Reading a nanobody interface, one variant at a time

The target is a bacterial DUF7660 domain-containing protein, or possibly one domain of it: MEDIHSRSEFVRFLENFRAEFQSSDFENTTLENFLEAMQFWIEDMDGYYQNMGKPECLGEETLTWQMLVDILEAARIYE

The binder starts as this 112-residue nanobody: EVQLVESGGGLVQAGGSLRLSCVASGITRGLYFAAWYRQPPGNERDWVATILVRTIHYADSVKGRFTVSRDNAKNTLYLQMNSLEPEDTATYYCWDFRRNIWGQGTLVTVSS

The two are predicted to dock like this:
């Protein structure tokens, strides 16, 4: 999947994400579990971006459309 | 308790292909947070590719030639390497970055 750079690309991502909600790849299916996984990923994610050589994704004030995608995808499974 | 074992390395001529495997044991949810790194002889480890659930990113030097895939039933991450060049010669490592566990590596040698 190519990186997402715009609002319209992200909206399309969300349409697909919602359509796949019942797939076997969703481990965190309650709102509370999903939010908890989201929180844990966000606490850890600087390590991910640093190791990928993406320092532009580091810092408390940075949030790109692709980072939102990464958060939602991780929240499906992260524990 | 979690272990990663890479395999599939070997000697190949330039222009050739290899498929590397990284088999995980002791995991319950699969290899969703993983990466491939490589270490050329006498150099530091370089990032090759990362998989975050379904999002896959590649280093520019391998885009279009390397492909990552995952088989959750086998707890295995694959790196398909095509159009190999001598510069791809390295020990290739699998990394589970959620658990911070590395495999032992598999050597790939690309001859000119």
């Amino acid at each position: 999947m190519e990186d997402i750079h715009s609002r319209s690309e992200f909206v399309r991502f969300l349409e697909n994400f919602r359509a796949e909600f019942q797939s076997s790849d969703f481990e965190n299916t309650t709102l509370e579990n999903f939010l908890e996984a989201m929180q844990f990923w966000i606490e850890d994610m600087d390590g991910y971006y640093q190791n990928m050589g993406k320092p532009e994704c580091l810092g408390e004030e940075t949030l790109t459309w692709q980072m939102l995608v990464d958060i939602l995808e991780a929240a499906r499974i992260y524990e | 308790e979690v272990q990663l074992v890479e395999s599939g390395g070997g000697l190949v001529q330039a222009g050739g292909s290899l498929r590397l495997s990284c088999v995980a044991s002791g995991i319950t949810r699969g290899l969703y947070f993983a990466a491939w790194y490589r270490q050329p002889p006498g150099n530091e480890r370089d990032w090759v590719a990362t998989i975050l659930v379904r999002t896959i990113h590649y280093a520019d030097s391998v885009k279009g030639r390397f492909t990552v895939s995952r088989d959750n039933a086998k707890n295995t991450l694959y790196l398909q390497m095509n159009s190999l060049e001598p510069e791809d010669t390295a020990t290739y490592y699998c990394w589970d970055f959620r658990r911070n566990i590395w495999g032992q590596g598999t050597l790939v040698t690309v001859s000119s």

The site combines the target's helical residues W41, Y48, M52, D70, E73, A74 and I77 with its loop residues E27, Y78 and E79, mixing greasy surface with negative charge. The nanobody meets it with all three binding loops (CDR1, CDR2 and CDR3) and some framework. Both chains are numbered sequentially, without an antibody numbering scheme.

All structures and binding effects here are computed, and none is measured. Each variant mutates the binder and is compared with the parent sequence, the best design up to that point.

Would R29->K in CDR1 be expected to leave the binder binding any differently from its parent? No, essentially no differently. The arginine rests against the target's E27, I77 and E79, forming a salt bridge with E79 and a hydrogen bond to the I77 backbone. Lysine gives up I77 but bridges to both glutamates, so keeping the positive charge may make this an even trade. The parent stays.

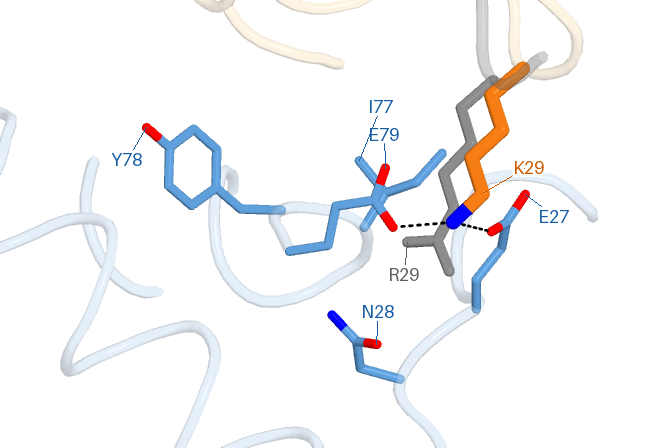
R29->K beside the target's E27, I77 and E79, with the old side chain in gray, the new one in orange and target residues in blue. These views use one predicted model apiece and draw its polar contacts as dashes; a bond that most other predictions lack is treated as absent in the text.

Does L52->M in CDR2 improve predicted recognition of the target? No, recognition is about the same. Leucine sits against the target's W41, Y48, D70 and A74. Methionine is similarly hydrophobic and might fill the same space, but the variant cannot be placed reliably enough to tell. Leucine is retained.

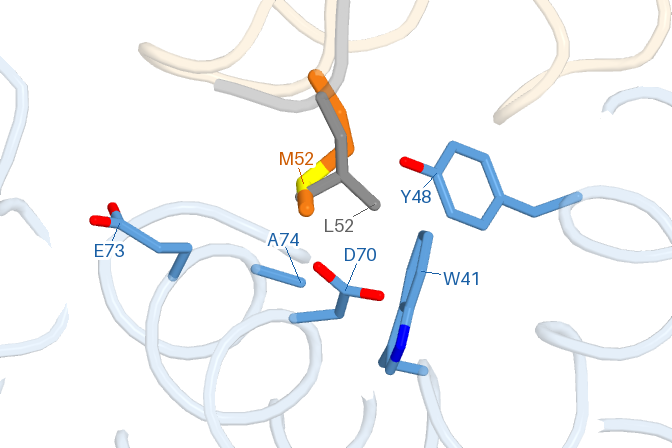
L52->M with the target's W41, Y48, D70, E73 and A74.

True or false: R54->V in CDR2 with R98->T in CDR3 changes predicted binding very little. False; it deteriorates. The binder's R54 forms salt bridges with the target's E20 and E73, despite the like charge of the target's R76 nearby. The binder's R98 leans on the target's Y78 and pairs with its E79. The variant's pose is uncertain. Removing two positive charges from an acidic site is a plausible cost, though their shares cannot be separated. Both arginines stay.

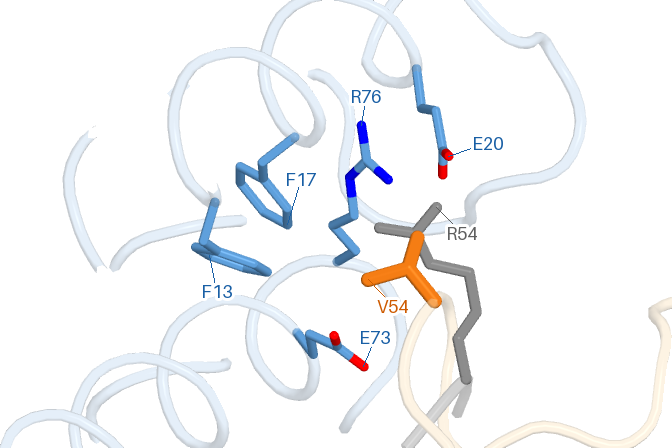
R54->V with the target's E20, E73 and R76.

Is tighter or looser binding predicted after T50->I in CDR2 and R98->Y? Looser. In the parent, the binder's T50 touches the target's Y48 and M52. Isoleucine adds bulk there and removes a hydroxyl, while tyrosine cannot reproduce arginine's salt bridge to the target's E79. Either could matter, and no dependable pose settles it. Neither is kept.

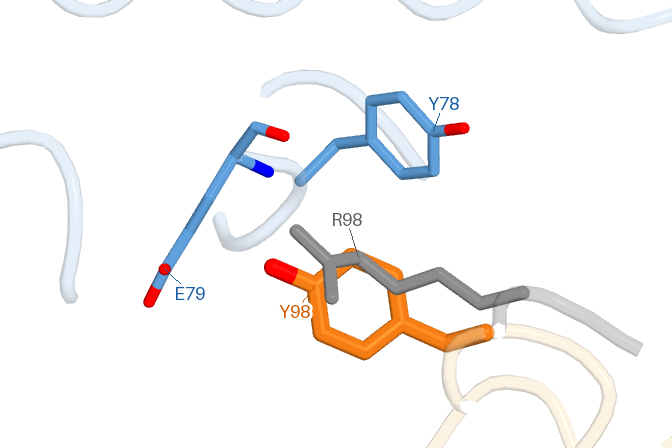
R98->Y with the target's Y78 and E79.

Is F97->Y in CDR3 a neutral change for predicted binding? No, it is beneficial. Phenylalanine lies against the target's W41 and Y48, whereas tyrosine keeps only Y48. Elsewhere, the binder's L52 and the backbone of its R54 gain contact with the target's E73, and its H57 loses a hydrogen bond to the target's D3. The added hydroxyl has no evident partner, so the benefit may come from a small shift in seating. This variant becomes the parent sequence.

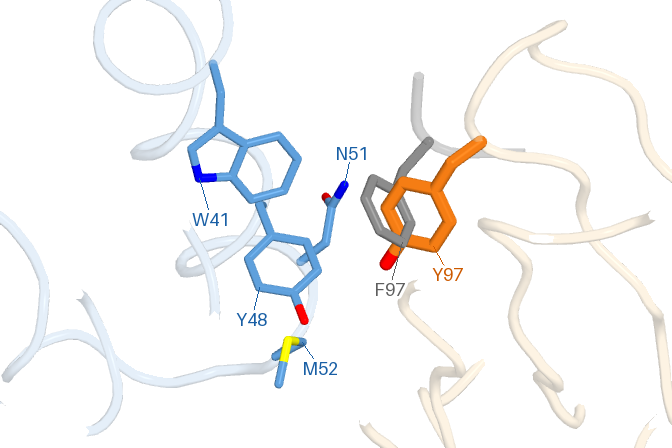
F97->Y with the target's W41, Y48, N51 and M52.

Would F33->L in CDR1 with L52->I be expected to bind any differently from the new parent? Yes, more strongly. Leucine at 33 keeps the ring's contacts with the target's W41 and Y48 and adds Y78. Isoleucine at 52 meets the same target residues as the leucine it replaces in this parent: W41, D70, E73 and A74. The binder's R29 also gains a hydrogen bond to the target's D25 backbone. The reshaped pair may fit around the target's tryptophan better, but neither mutation can be credited alone. Both are carried forward.

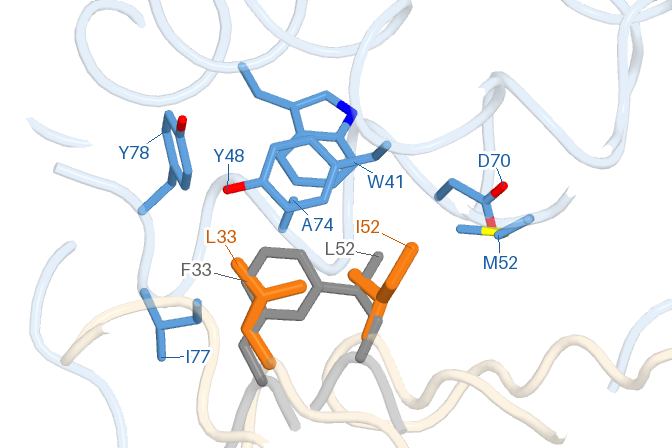
F33->L and L52->I with the target's W41, Y48, D70, A74 and Y78.

Does R29->Y with T55->Y in CDR2 improve predicted recognition? No, recognition worsens. The binder's R29 now bonds to the backbone of the target's S24 and D25 and forms a salt bridge with E27; tyrosine merely touches E27. The binder's T55 hydrogen-bonds to the target's M1 backbone, Q66 and D70. Tyrosine there reaches the target's I4 and F13 but makes none of those bonds. The new packing apparently fails to repay the lost polar contacts, and the parent stands.

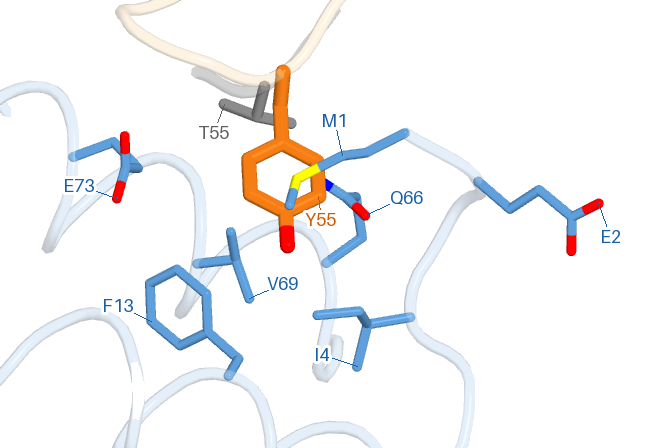
T55->Y with the target's M1, I4, F13, Q66, V69 and E73.

True or false: R54->Y with H57->D, both in CDR2, barely alters predicted binding. False; it deteriorates sharply. The arginine pairs with the target's E20, while the histidine nestles among the target's E2, M52, K54, Q66 and D70, hydrogen-bonding to D70. The variant has no trustworthy pose, but it removes a positive charge and would put a negative one beside the target's D70, either of which could hurt. It is dropped.

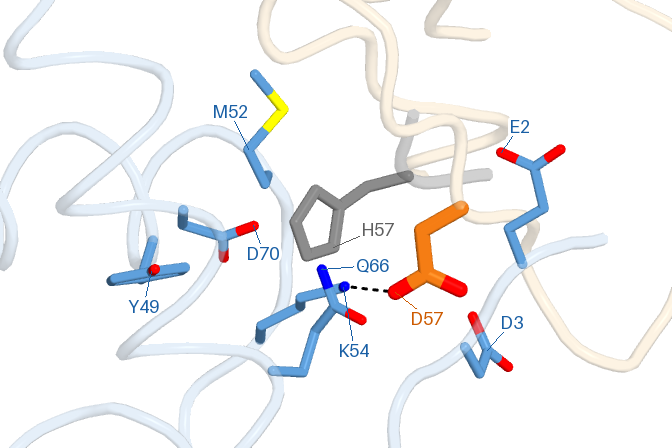
H57->D with the target's E2, M52, K54, Q66 and D70.

Should binding be tighter or looser after T50->S and I52->L, going by the prediction? Much looser. Serine lacks threonine's methyl group and only grazes the target's M52, which threonine packs against. Restoring leucine at 52 preserves contact with the target's W41, D70, E73 and A74, while the binder's R29 loses its hold on the target's D25. These modest changes do not fully explain so large a drop, or show which mutation causes it. The binder keeps T50 and I52.

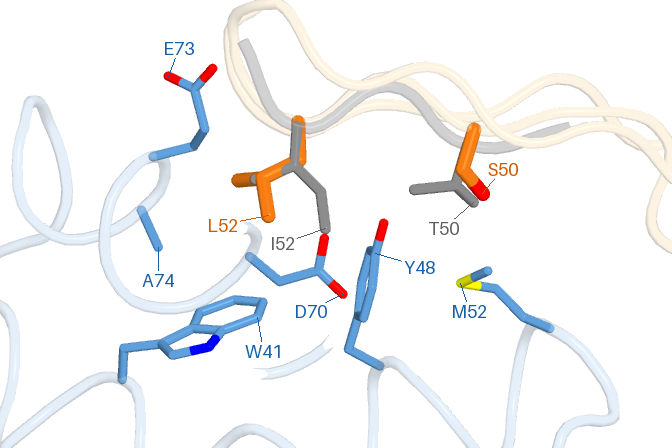
T50->S and I52->L with the target's W41, Y48, M52, D70, E73 and A74.

Is L33->Y predicted to be neutral for binding? No, it is highly detrimental. Leucine fits among the target's aromatic W41, Y48 and Y78. Tyrosine cannot be placed with confidence, so the cause is a matter of inference. Since earlier parents accommodate phenylalanine here, the trouble may be the extra length and polarity of a hydroxyl in a greasy space. Leucine stays.

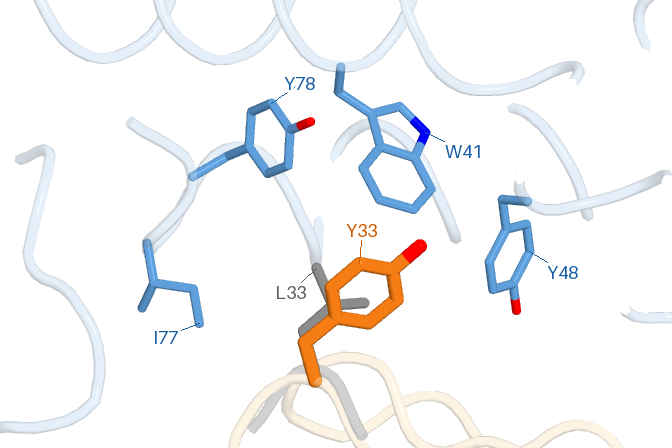
L33->Y with the target's W41, Y48, I77 and Y78.

Would L33->A with R98->F be expected to change binding relative to the parent? Yes, it should be far weaker. Alanine is probably too short to reach the three target rings that leucine touches, and phenylalanine cannot form the salt bridges that the binder's R98 now makes with the target's E27 and E79. With two mutations and an unresolved pose, both explanations remain tentative. The parent is unchanged.

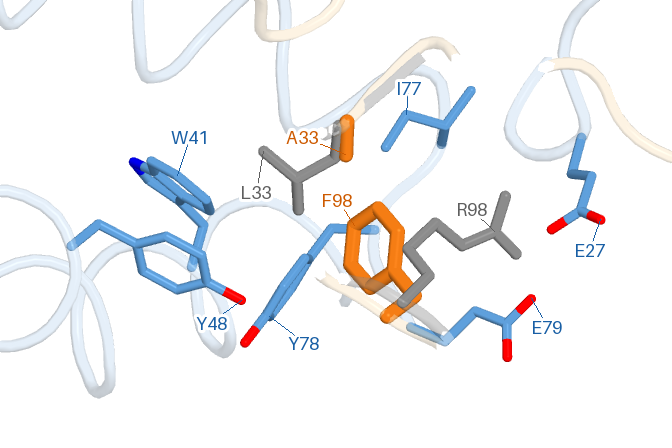
L33->A and R98->F, laid onto the earlier design's pose, with the target's E27, W41, Y48, Y78 and E79.

Does Y32->K in CDR1 confer better predicted recognition? Yes, recognition improves greatly. Tyrosine simply rests on the target's F26. Lysine forms salt bridges with the target's D25 and E27 and a hydrogen bond to its S24 backbone. The binder's R29 releases the target's S24 and D25, and its L33 picks up the target's I77. A flexible, positively charged side chain seems well matched to this acidic loop. This variant is the new parent sequence.

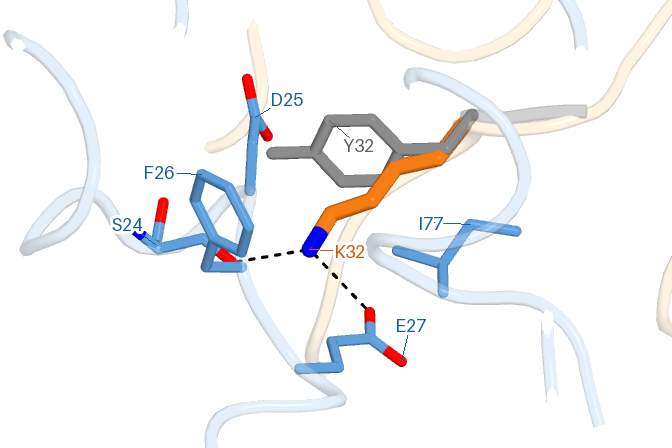
Y32->K with the target's S24, D25, F26 and E27.

True or false: R29->F with Y97->N makes little difference to predicted binding. False; binding deteriorates. Phenylalanine still touches the target's E27 but forfeits the salt bridge. Asparagine stays against the target's Y48 and even hydrogen-bonds to it, though it offers less surface than a ring. The lost charge, the lost ring or both may outweigh that bond. Neither mutation is adopted.

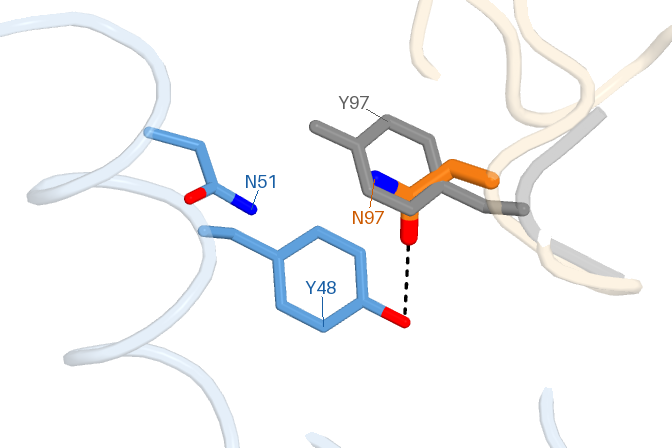
Y97->N with the target's Y48 and N51.

Tighter or looser predicted binding after K32->E and H57->Y? Far looser. Glutamate loses the lysine's bonds to the target's acidic loop and puts a like charge near its E27. Tyrosine at 57 keeps the hydrogen bond to the target's D70 and exchanges contact with Q66 for Y49. Charge reversal is the more obvious suspect, but the larger ring may contribute too. The parent is retained.

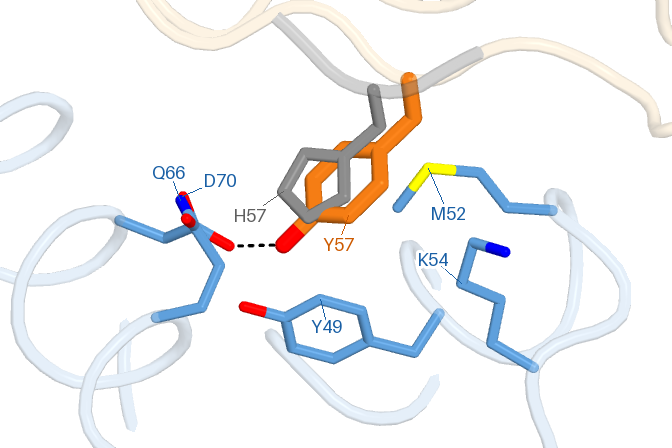
H57->Y with the target's Y49, M52, K54, Q66 and D70.

Is I56->V in CDR2 with R98->Y a neutral change in the predictions? No, it is strongly detrimental. The isoleucine only brushes the target's M1, and valine has no consistent contact. In this parent, the binder's R98 pairs with the target's E27 and hydrogen-bonds to the I77 backbone; tyrosine substitutes a hydrogen bond to the target's E79. Losing the arginine is the likelier cause, although it is not tested alone. The variant is set aside.

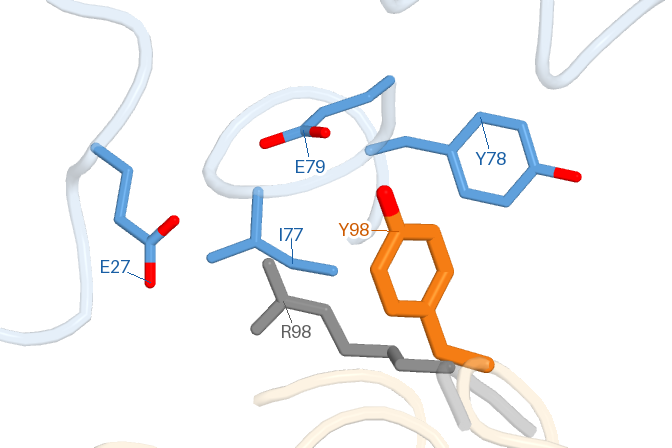
R98->Y with the target's E27, I77, Y78 and E79.

Would H57->Q be expected to leave binding any different from the parent's? Yes, much weaker. Glutamine preserves histidine's hydrogen bond to the target's D70 and adds one to the target's K54, but no longer packs against either. The binder's R54 also loses the target's E73, and its L33 loses the target's Y48. Hydrogen bonding alone appears insufficient, and histidine's compact ring may help seat the loop. Histidine stays.

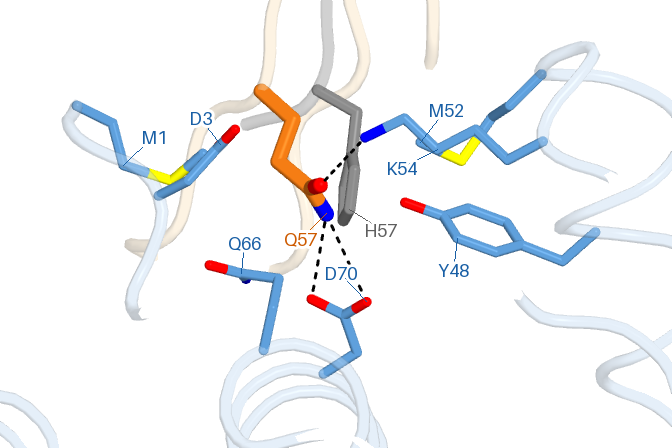
H57->Q with the target's M52, K54, Q66 and D70.

Does T55->L improve predicted recognition of the target? No, recognition worsens considerably. Threonine hydrogen-bonds to the target's Q66 and sits against V69, D70 and E73. Leucine keeps only V69 and E73, and the neighboring binder residue R54 loses its grip on the target's E73. As with tyrosine here, a larger side chain without threonine's well-placed hydroxyl seems to suit this spot poorly. The parent stands.

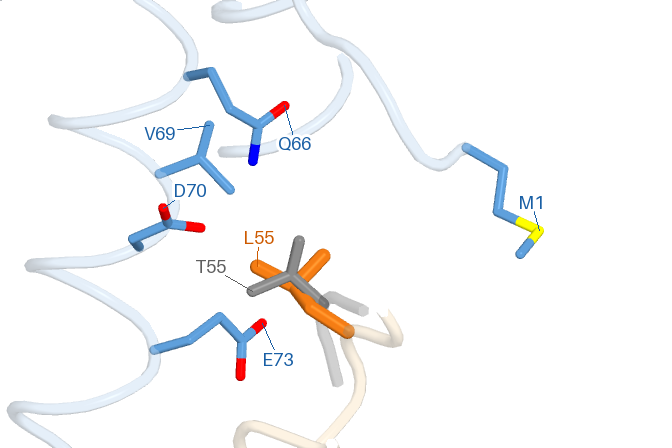
T55->L with the target's Q66, V69, D70 and E73.

The best design overall carries Y32->K, F33->L, L52->I and F97->Y. It has a confidently modelled interface and is predicted to bind far better than the starting nanobody: EVQLVESGGGLVQAGGSLRLSCVASGITRGLKLAAWYRQPPGNERDWVATIIVRTIHYADSVKGRFTVSRDNAKNTLYLQMNSLEPEDTATYYCWDYRRNIWGQGTLVTVSS

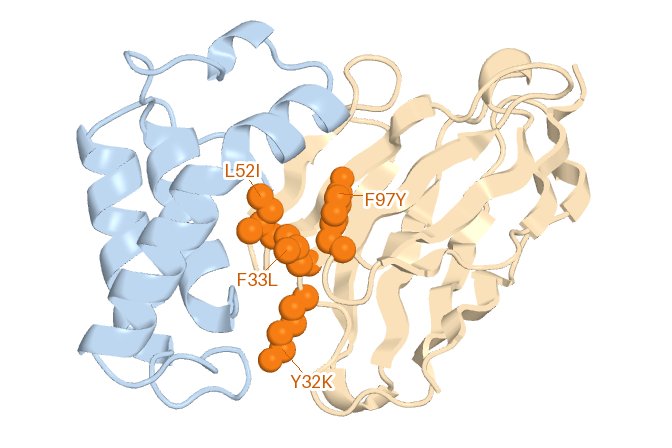
The whole final complex, with the target in pale blue, the binder in pale orange and the side chains that differ from the start as orange spheres.

The predictions favor positive charge facing the target's acidic residues. The clearest case is lysine at binder position 32, against the target's D25 and E27. Arginines at binder positions 29 and 98 also meet the target's E27, and the one at 54 meets its E20 and D25. Lysine serves about equally at 29 in the starting design. Every variant that removes one of these charges fares worse, though each also carries a second mutation.

Around the target's W41 and Y48, the predictions favor the aliphatic pair L33 and I52 in the binder, with tyrosine at 97 and threonine retained at 50 against the target's M52. Near the target's Q66 and D70, they favor small, polar threonine at binder position 55 and histidine at 57. They argue against tyrosine at 33, leucine at 55, glutamine at 57 and, less directly, acidic side chains facing the target's own acidic residues.